Scientist: A tyrosine on a helix, beside a strand, marks this site on the Transcription regulator AsnC/Lrp ligand binding domain-containing protein.

The target is: MVKSCILVNCKLLKTKKVVDLAKKQPGVKQVFPVHGRWDIAISTDDLDLKSIAEIGMTIYKAEGVEIVETLVGYPEG

The starting nanobody, numbered sequentially along its chain, is: QVQLVESGGALVQPGGSLRLSCAASGFTVRNNALRWYRQAPGKEREWVAYIFLDPDDTSYEDSVKGRFTISRDDARNTVYLQMNSLKPEDTAVYYCAKLYVNVLRMRADSWGQGTQVTVSS

The two are predicted to dock like this:
């Protein structure tokens, strides 16, 4: 089980639809649009890698989504 | 060296059909996900159809659903876009792209040069 942050680039007109989709995915904690390199940031609960990948893939298949990049947390010593 | 070469673009009348081909080299289409994109004059490039590793795992933009079909031929290492019931708004340069997909990253990473489709009104 690991924490993750899923970063999304998508077409501007599709941002709200993608945010709404992401909020429905099991294990998603927060979803918010952002300024900068990315368009949407998603935080997740502690999940296994398979569950995190399923969230990312569901979002990538949505209309207007161009890039999904997932940052997986690691434990601090 | 990954290469994608699109062909089959033409001038057609509204209501007509075309099949676009995307010939791949440097990788196998069987083991990769691919998308078709299009770019109309003065507009951003947008994806319209993709095919994932399972050939039945396909998705389409709403405006082309029921009219366009993406498929592949593993023996010819080629991906196709069958376009039926063409409309003037389908006029665009059509691009094929290889997708990079793993558990952490998903994006297009290689592009063809495009093939022009023109639907006259």
């Amino acid at each position: 089980m690991v924490k993750s942050c899923i970063l999304v680039n998508c077409k501007l007109l599709k941002t709200k639809k993608v945010v709404d989709l992401a909020k429905k995915q099991p294990g998603v904690k927060q979803v918010f649009p952002v300024h900068g390199r990315w368009d949407i940031a998603i935080s997740t609960d502690d999940l296994d890698l398979k569950s995190i990948a399923e969230i990312g893939m569901t979002i990538y298949k949505a209309e207007g989504v161009e890039i999904v990049e997932t940052l997986v947390g690691y434990p601090e010593g | 060296q990954v290469q994608l070469v699109e062909s089959g673009g033409a001038l057609v009348q509204p209501g007509g059909s075309l099949r676009l081909s995307c010939a791949a080299s440097g990788f196998t289409v069987r083991n990769n996900a691919l998308r078709w994109y299009r770019q109309a004059p003065g507009k951003e490039r947008e994806w319209v159809a993709y095919i994932f590793l399972d050939p039945d795992d396909t998705s389409y933009e709403d405006s082309v659903k029921g009219r366009f079909t993406i498929s592949r031929d593993d023996a010819r290492n080629t991906v196709y876009l069958q376009m039926n019931s063409l409309k003037p708004e389908d006029t665009a340069v059509y691009y094929c792209a290889k997708l990079y997909v793993n558990v952490l990253r998903m994006r297009a990473d290689s592009w063809g040069q495009g093939t022009q489709v023109t639907v006259s009104s």

How are the designs compared?

Colleague: Each is made from the best so far, called the reference, and ranked against it. Every structure and effect on binding is a computer prediction, not a measurement.

Scientist: Take Y50E with M106N. The binder's Y50, in CDR2, rests on target K61. Its M106, in CDR3, touches target G56, M57, Y60 and V68, and pairs with the V68 backbone.

Colleague: That design ranks far lower, with no reliable pose. Making two packing residues more polar probably costs hydrophobic contact, though their shares can't be separated.

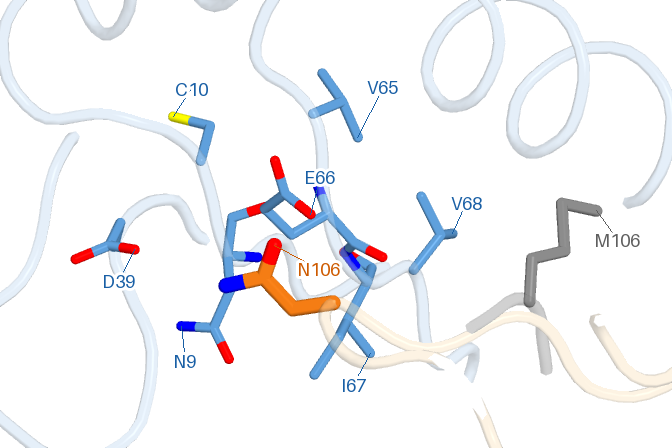
M106N laid onto the reference pose near target I67 and V68, with the old side chain gray, the new one orange and the target's residues blue. Here and below, any dashes link polar atoms that lie close in one sampled model; the text follows the consensus of the predictions, so the two can differ.

Scientist: What about R35K with Y50F? In CDR1, R35 leans on target Y60, hydrogen bonds to the Y60 and V65 backbones, and forms a salt bridge with E66.

Colleague: The pair is predicted to destabilize the complex greatly. F50 still meets K61, but K35 only grazes Y60 and V65, and the binder's framework W47 loses its hydrogen bond to V65. That casts suspicion on the lysine.

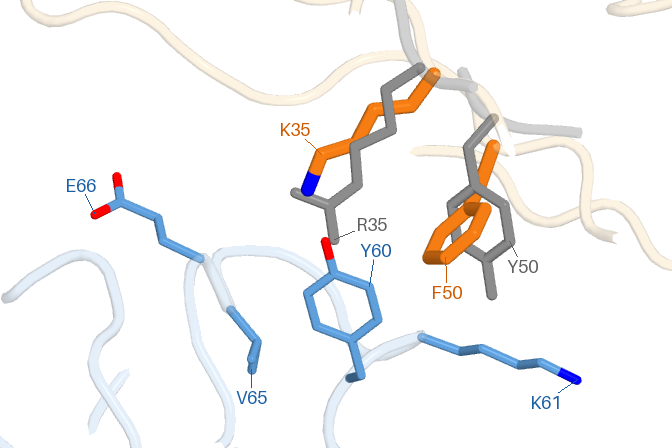
R35K and Y50F beside target Y60, K61, V65 and E66.

Scientist: And R35H, putting a ring where the arginine makes those bonds?

Colleague: It ranks far lower, and its placement is uncertain. Histidine is shorter and mostly neutral, so it probably can't bridge the same backbone oxygens.

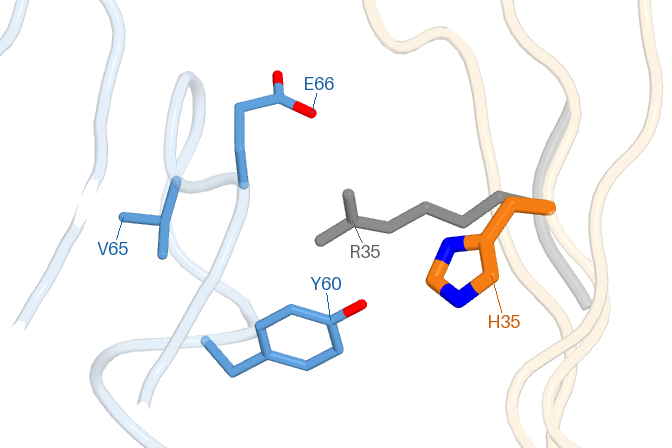
R35H laid onto the reference pose near target Y60, V65 and E66.

Scientist: In CDR3, V101 only brushes target M57 and Y60. What does V101W do?

Colleague: The design ranks lower. The tryptophan does settle against M57, so the contacts don't explain the loss.

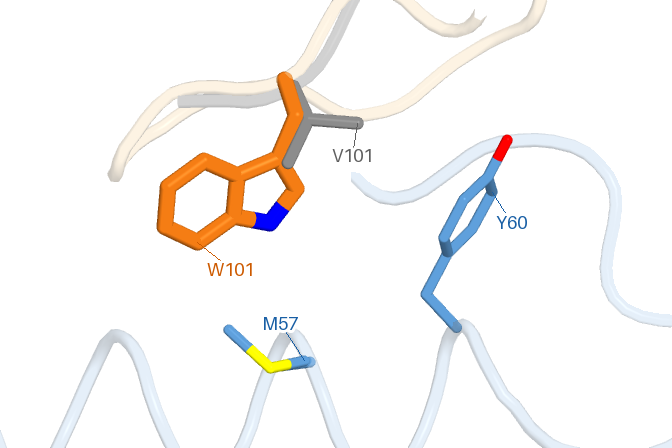
V101W beside target M57 and Y60.

Scientist: How does R35K fare alone, at that contact with Y60, V65 and E66?

Colleague: It ranks far lower. K35 hardly reaches Y60, and W47 again loses its bond to V65. Positive charge seems insufficient: arginine's broad guanidinium group can span acceptors that lysine's single amine may not.

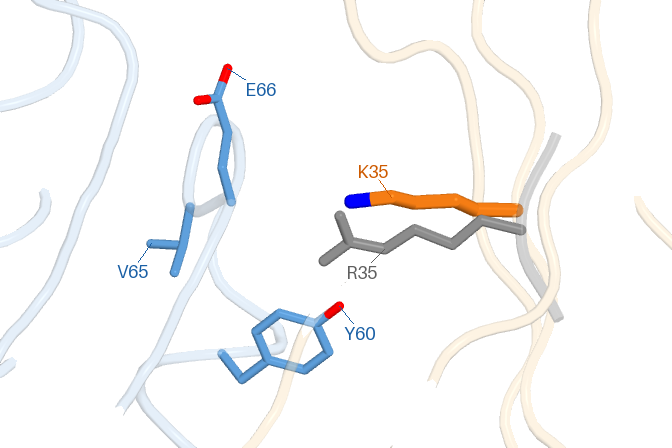
R35K beside target Y60, V65 and E66.

Scientist: Consider D57W with V103W. D57 in CDR2 forms a salt bridge with target K61, and V103 in CDR3 sits against target A53.

Colleague: Together they are predicted to destabilize the complex. W57 lies against K61, W103 covers target L49, A53 and V72, and binder D62 gains a backbone hydrogen bond to target E63. The lost salt bridge may outweigh these gains, but neither change is isolated.

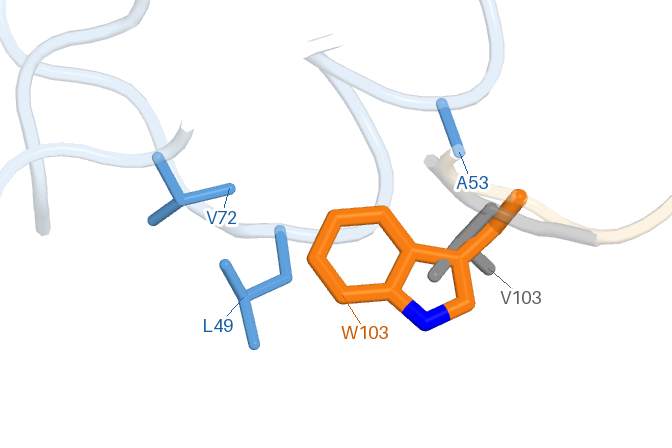
V103W beside target L49, A53 and V72.

Scientist: What of R35N with Y50D, at the positions facing target Y60 and K61?

Colleague: This ranks far lower and yields no trustworthy pose. Both side chains are shorter, so the backbone bonds and the aromatic packing may go together.

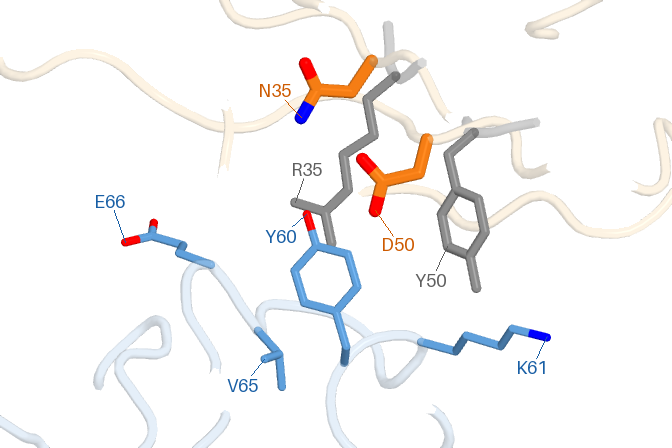
R35N and Y50D with target Y60, K61, V65 and E66.

Scientist: And Y50K alone, replacing the ring that rests on K61?

Colleague: It is predicted to destabilize the complex severely. The binding geometry is unresolved, but the change removes a flat packing surface and could put two positive charges side by side.

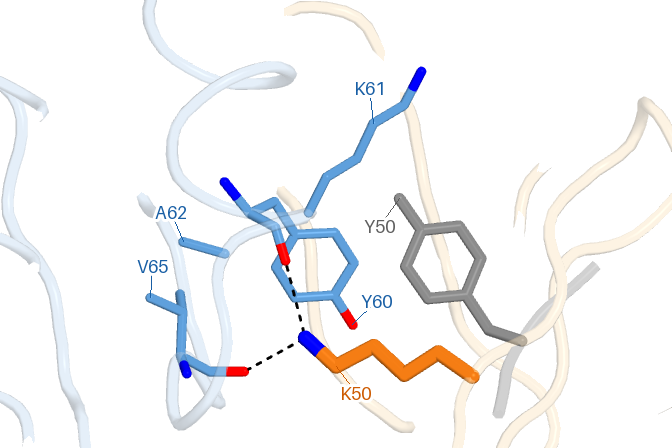
Y50K with target Y60, K61, A62 and V65.

Scientist: F52N and S59P both fall in CDR2. F52 lies against target M57, while S59 scarcely reaches K61. What happens?

Colleague: The design ranks higher and becomes the reference, with both changes carried forward. N52 largely lets go of M57, while P59 presses on K61 and W47 gains contact with target A62. R35 loses its salt bridge with E66, which therefore looks dispensable. Proline may add packing and rigidity, though either change could be responsible.

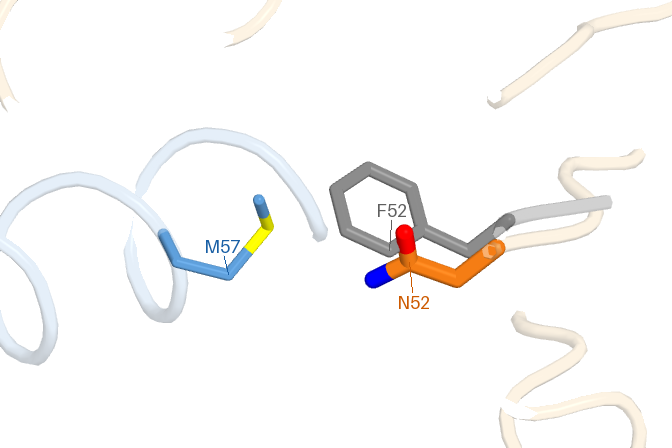
F52N beside target M57.

Scientist: What does M106F do, where methionine nestles among target G56, M57, Y60 and V68?

Colleague: It ranks lower. Phenylalanine keeps the same neighbours and the backbone bond to V68, so the contacts offer no explanation. Perhaps a flexible chain fits there better than a rigid ring.

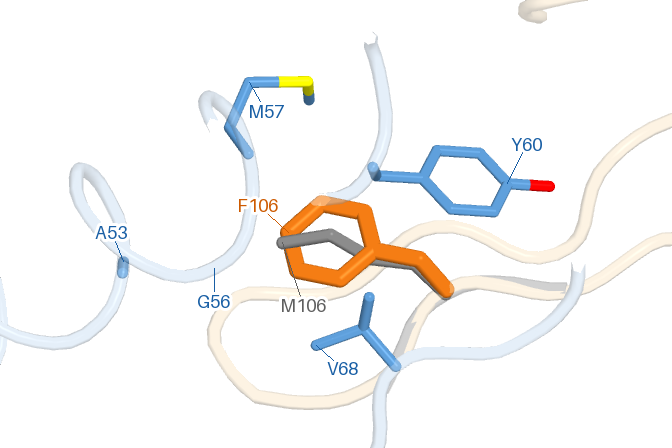
M106F among target G56, M57, Y60 and V68.

Scientist: In CDR3, L104 pairs backbone to backbone with target T70 and touches T70 and V72. How about L104Y?

Colleague: That change is predicted to stabilize the complex, and it joins the reference. Y104 keeps the backbone bond and rests on V72 alone. Its ring may cover the strand better, though no new contact accounts for the gain.

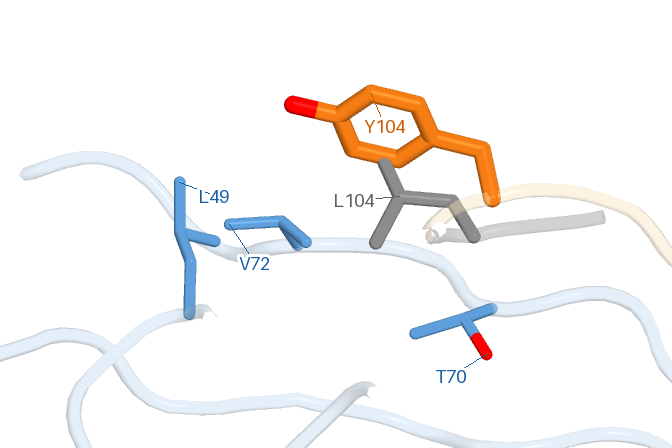
L104Y beside target L49, T70 and V72.

Scientist: Take D57E with V103T. D57 now both touches K61 and pairs with its charge, and V103 still sits on A53.

Colleague: That design ranks far lower. E57 preserves both interactions, whereas T103 only skims target L49, A53 and T70. Swapping a valine methyl for a hydroxyl plausibly spoils a nonpolar contact, although the glutamate may contribute.

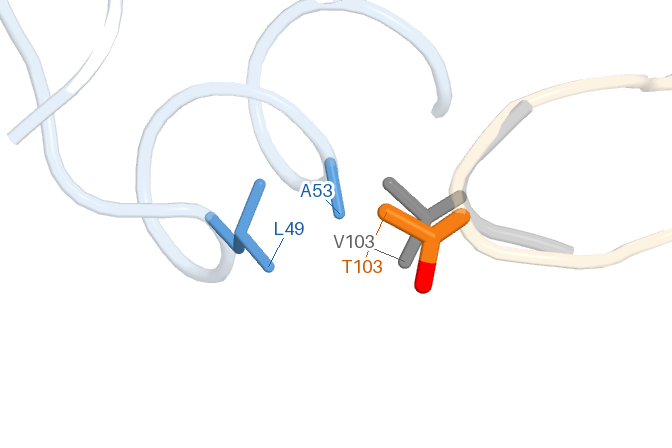
V103T beside target L49 and A53.

Scientist: What about R35W, where the arginine still bonds to the Y60 and V65 backbones?

Colleague: Tryptophan is predicted to destabilize the complex greatly, and no dependable pose emerges. Its bulky ring, with one hydrogen bond donor, probably can't reproduce arginine's bridge.

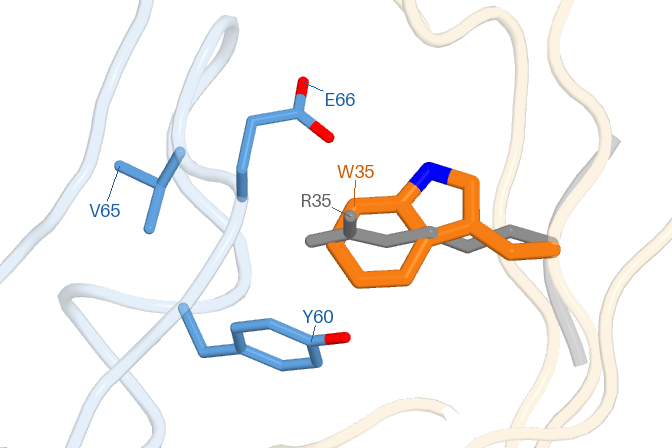
R35W laid onto the reference pose near target Y60, V65 and E66.

Scientist: And V103Q with R105N? V103 contacts A53, and R105, also in CDR3, forms a salt bridge with target E69.

Colleague: The combination ranks far lower. Q103 has little contact with A53, and N105 little with V68 or E69. Y104 picks up packing against T70, apparently too little to offset losing both a nonpolar contact and a charge pair.

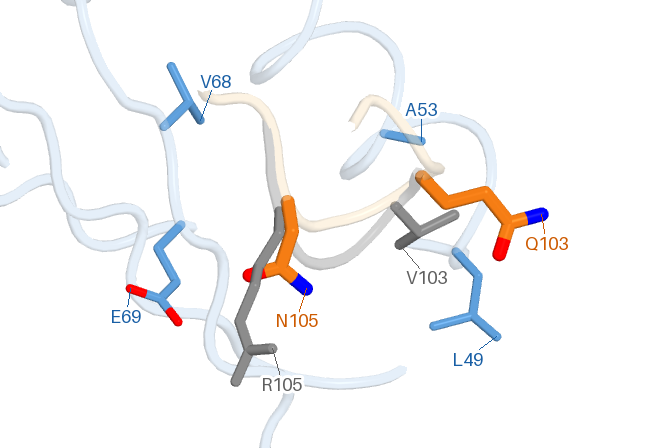
V103Q and R105N beside target L49, A53, V68 and E69.

Scientist: How does V103P do alone at that A53 contact?

Colleague: It ranks far lower. Proline scarcely meets A53, although Y104 again gains contact with T70. Besides weakening the packing, proline may constrain the loop just where it pairs with the target strand.

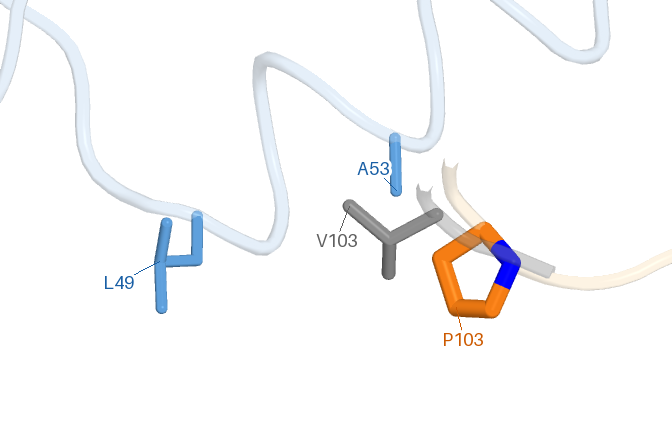
V103P beside target L49 and A53.

Scientist: With Y104 in place, what does M106F do among G56, M57, Y60 and V68?

Colleague: Here it is predicted to destabilize the complex greatly. The neighbours and backbone bond are again unchanged, so a poorer fit in shape remains only an inference.

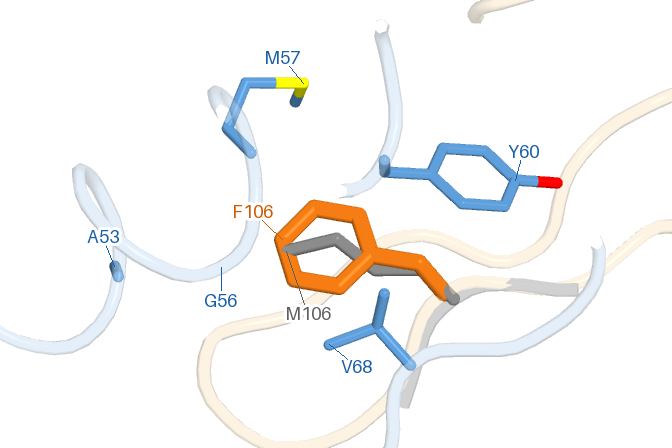
M106F among target A53, G56, M57, Y60 and V68.

Scientist: And Y50F alone? The tyrosine now lies against both target Y60 and K61.

Colleague: It ranks higher and becomes the reference. F50 keeps both contacts. In CDR3, V101 now rests on target M57, and V103 and R107 gain backbone hydrogen bonds to target T70 and Y60, respectively. D57 stops packing against K61 but retains the salt bridge. The ring seems to be what matters, and dropping the hydroxyl may let the interface settle. This also supports blaming the lysine in the earlier pairing with R35K.

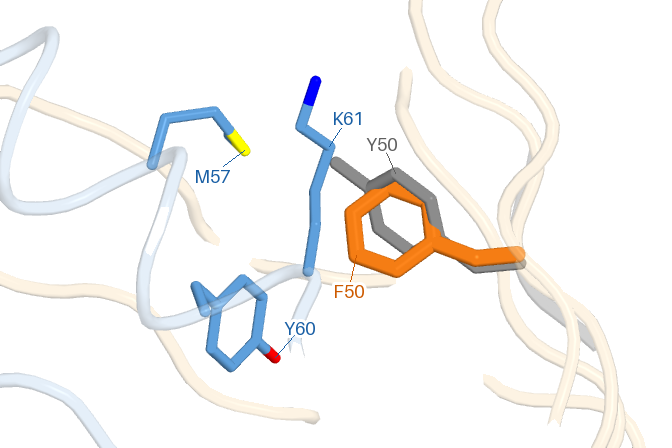
Y50F beside target M57, Y60 and K61.

Scientist: Which design is best overall?

Colleague: The one carrying Y50F, F52N, S59P and L104Y. It ranks far higher than the start, and its interface is predicted with confidence.

Its sequence is: QVQLVESGGALVQPGGSLRLSCAASGFTVRNNALRWYRQAPGKEREWVAFINLDPDDTPYEDSVKGRFTISRDDARNTVYLQMNSLKPEDTAVYYCAKLYVNVYRMRADSWGQGTQVTVSS

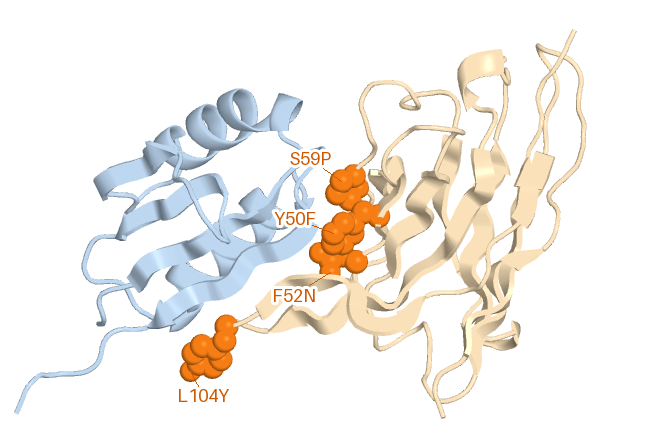
The whole final complex, with the target pale blue, the binder pale orange and the side chains that differ from the start as orange spheres.

Scientist: So what does this target want from a binder?

Colleague: Around target Y60 and K61, the predictions favor arginine at binder position 35 to bridge the Y60 and V65 backbones, an aromatic ring at 50, preferably phenylalanine, and flexible methionine at 106 between helix and strand. Along that strand, they favor CDR3 backbone pairing with V68 and T70, with tyrosine at 104 over V72. Valine at 103 appears to suit target A53. An acidic residue at 57 facing K61, and N52 with P59, have support only from combined changes.

They disfavor lysine, histidine or tryptophan at 35, charge at 50, tryptophan at 101, phenylalanine at 106, and proline or probably polar residues at 103. Extra contact from a bulkier side chain doesn't by itself improve predicted binding.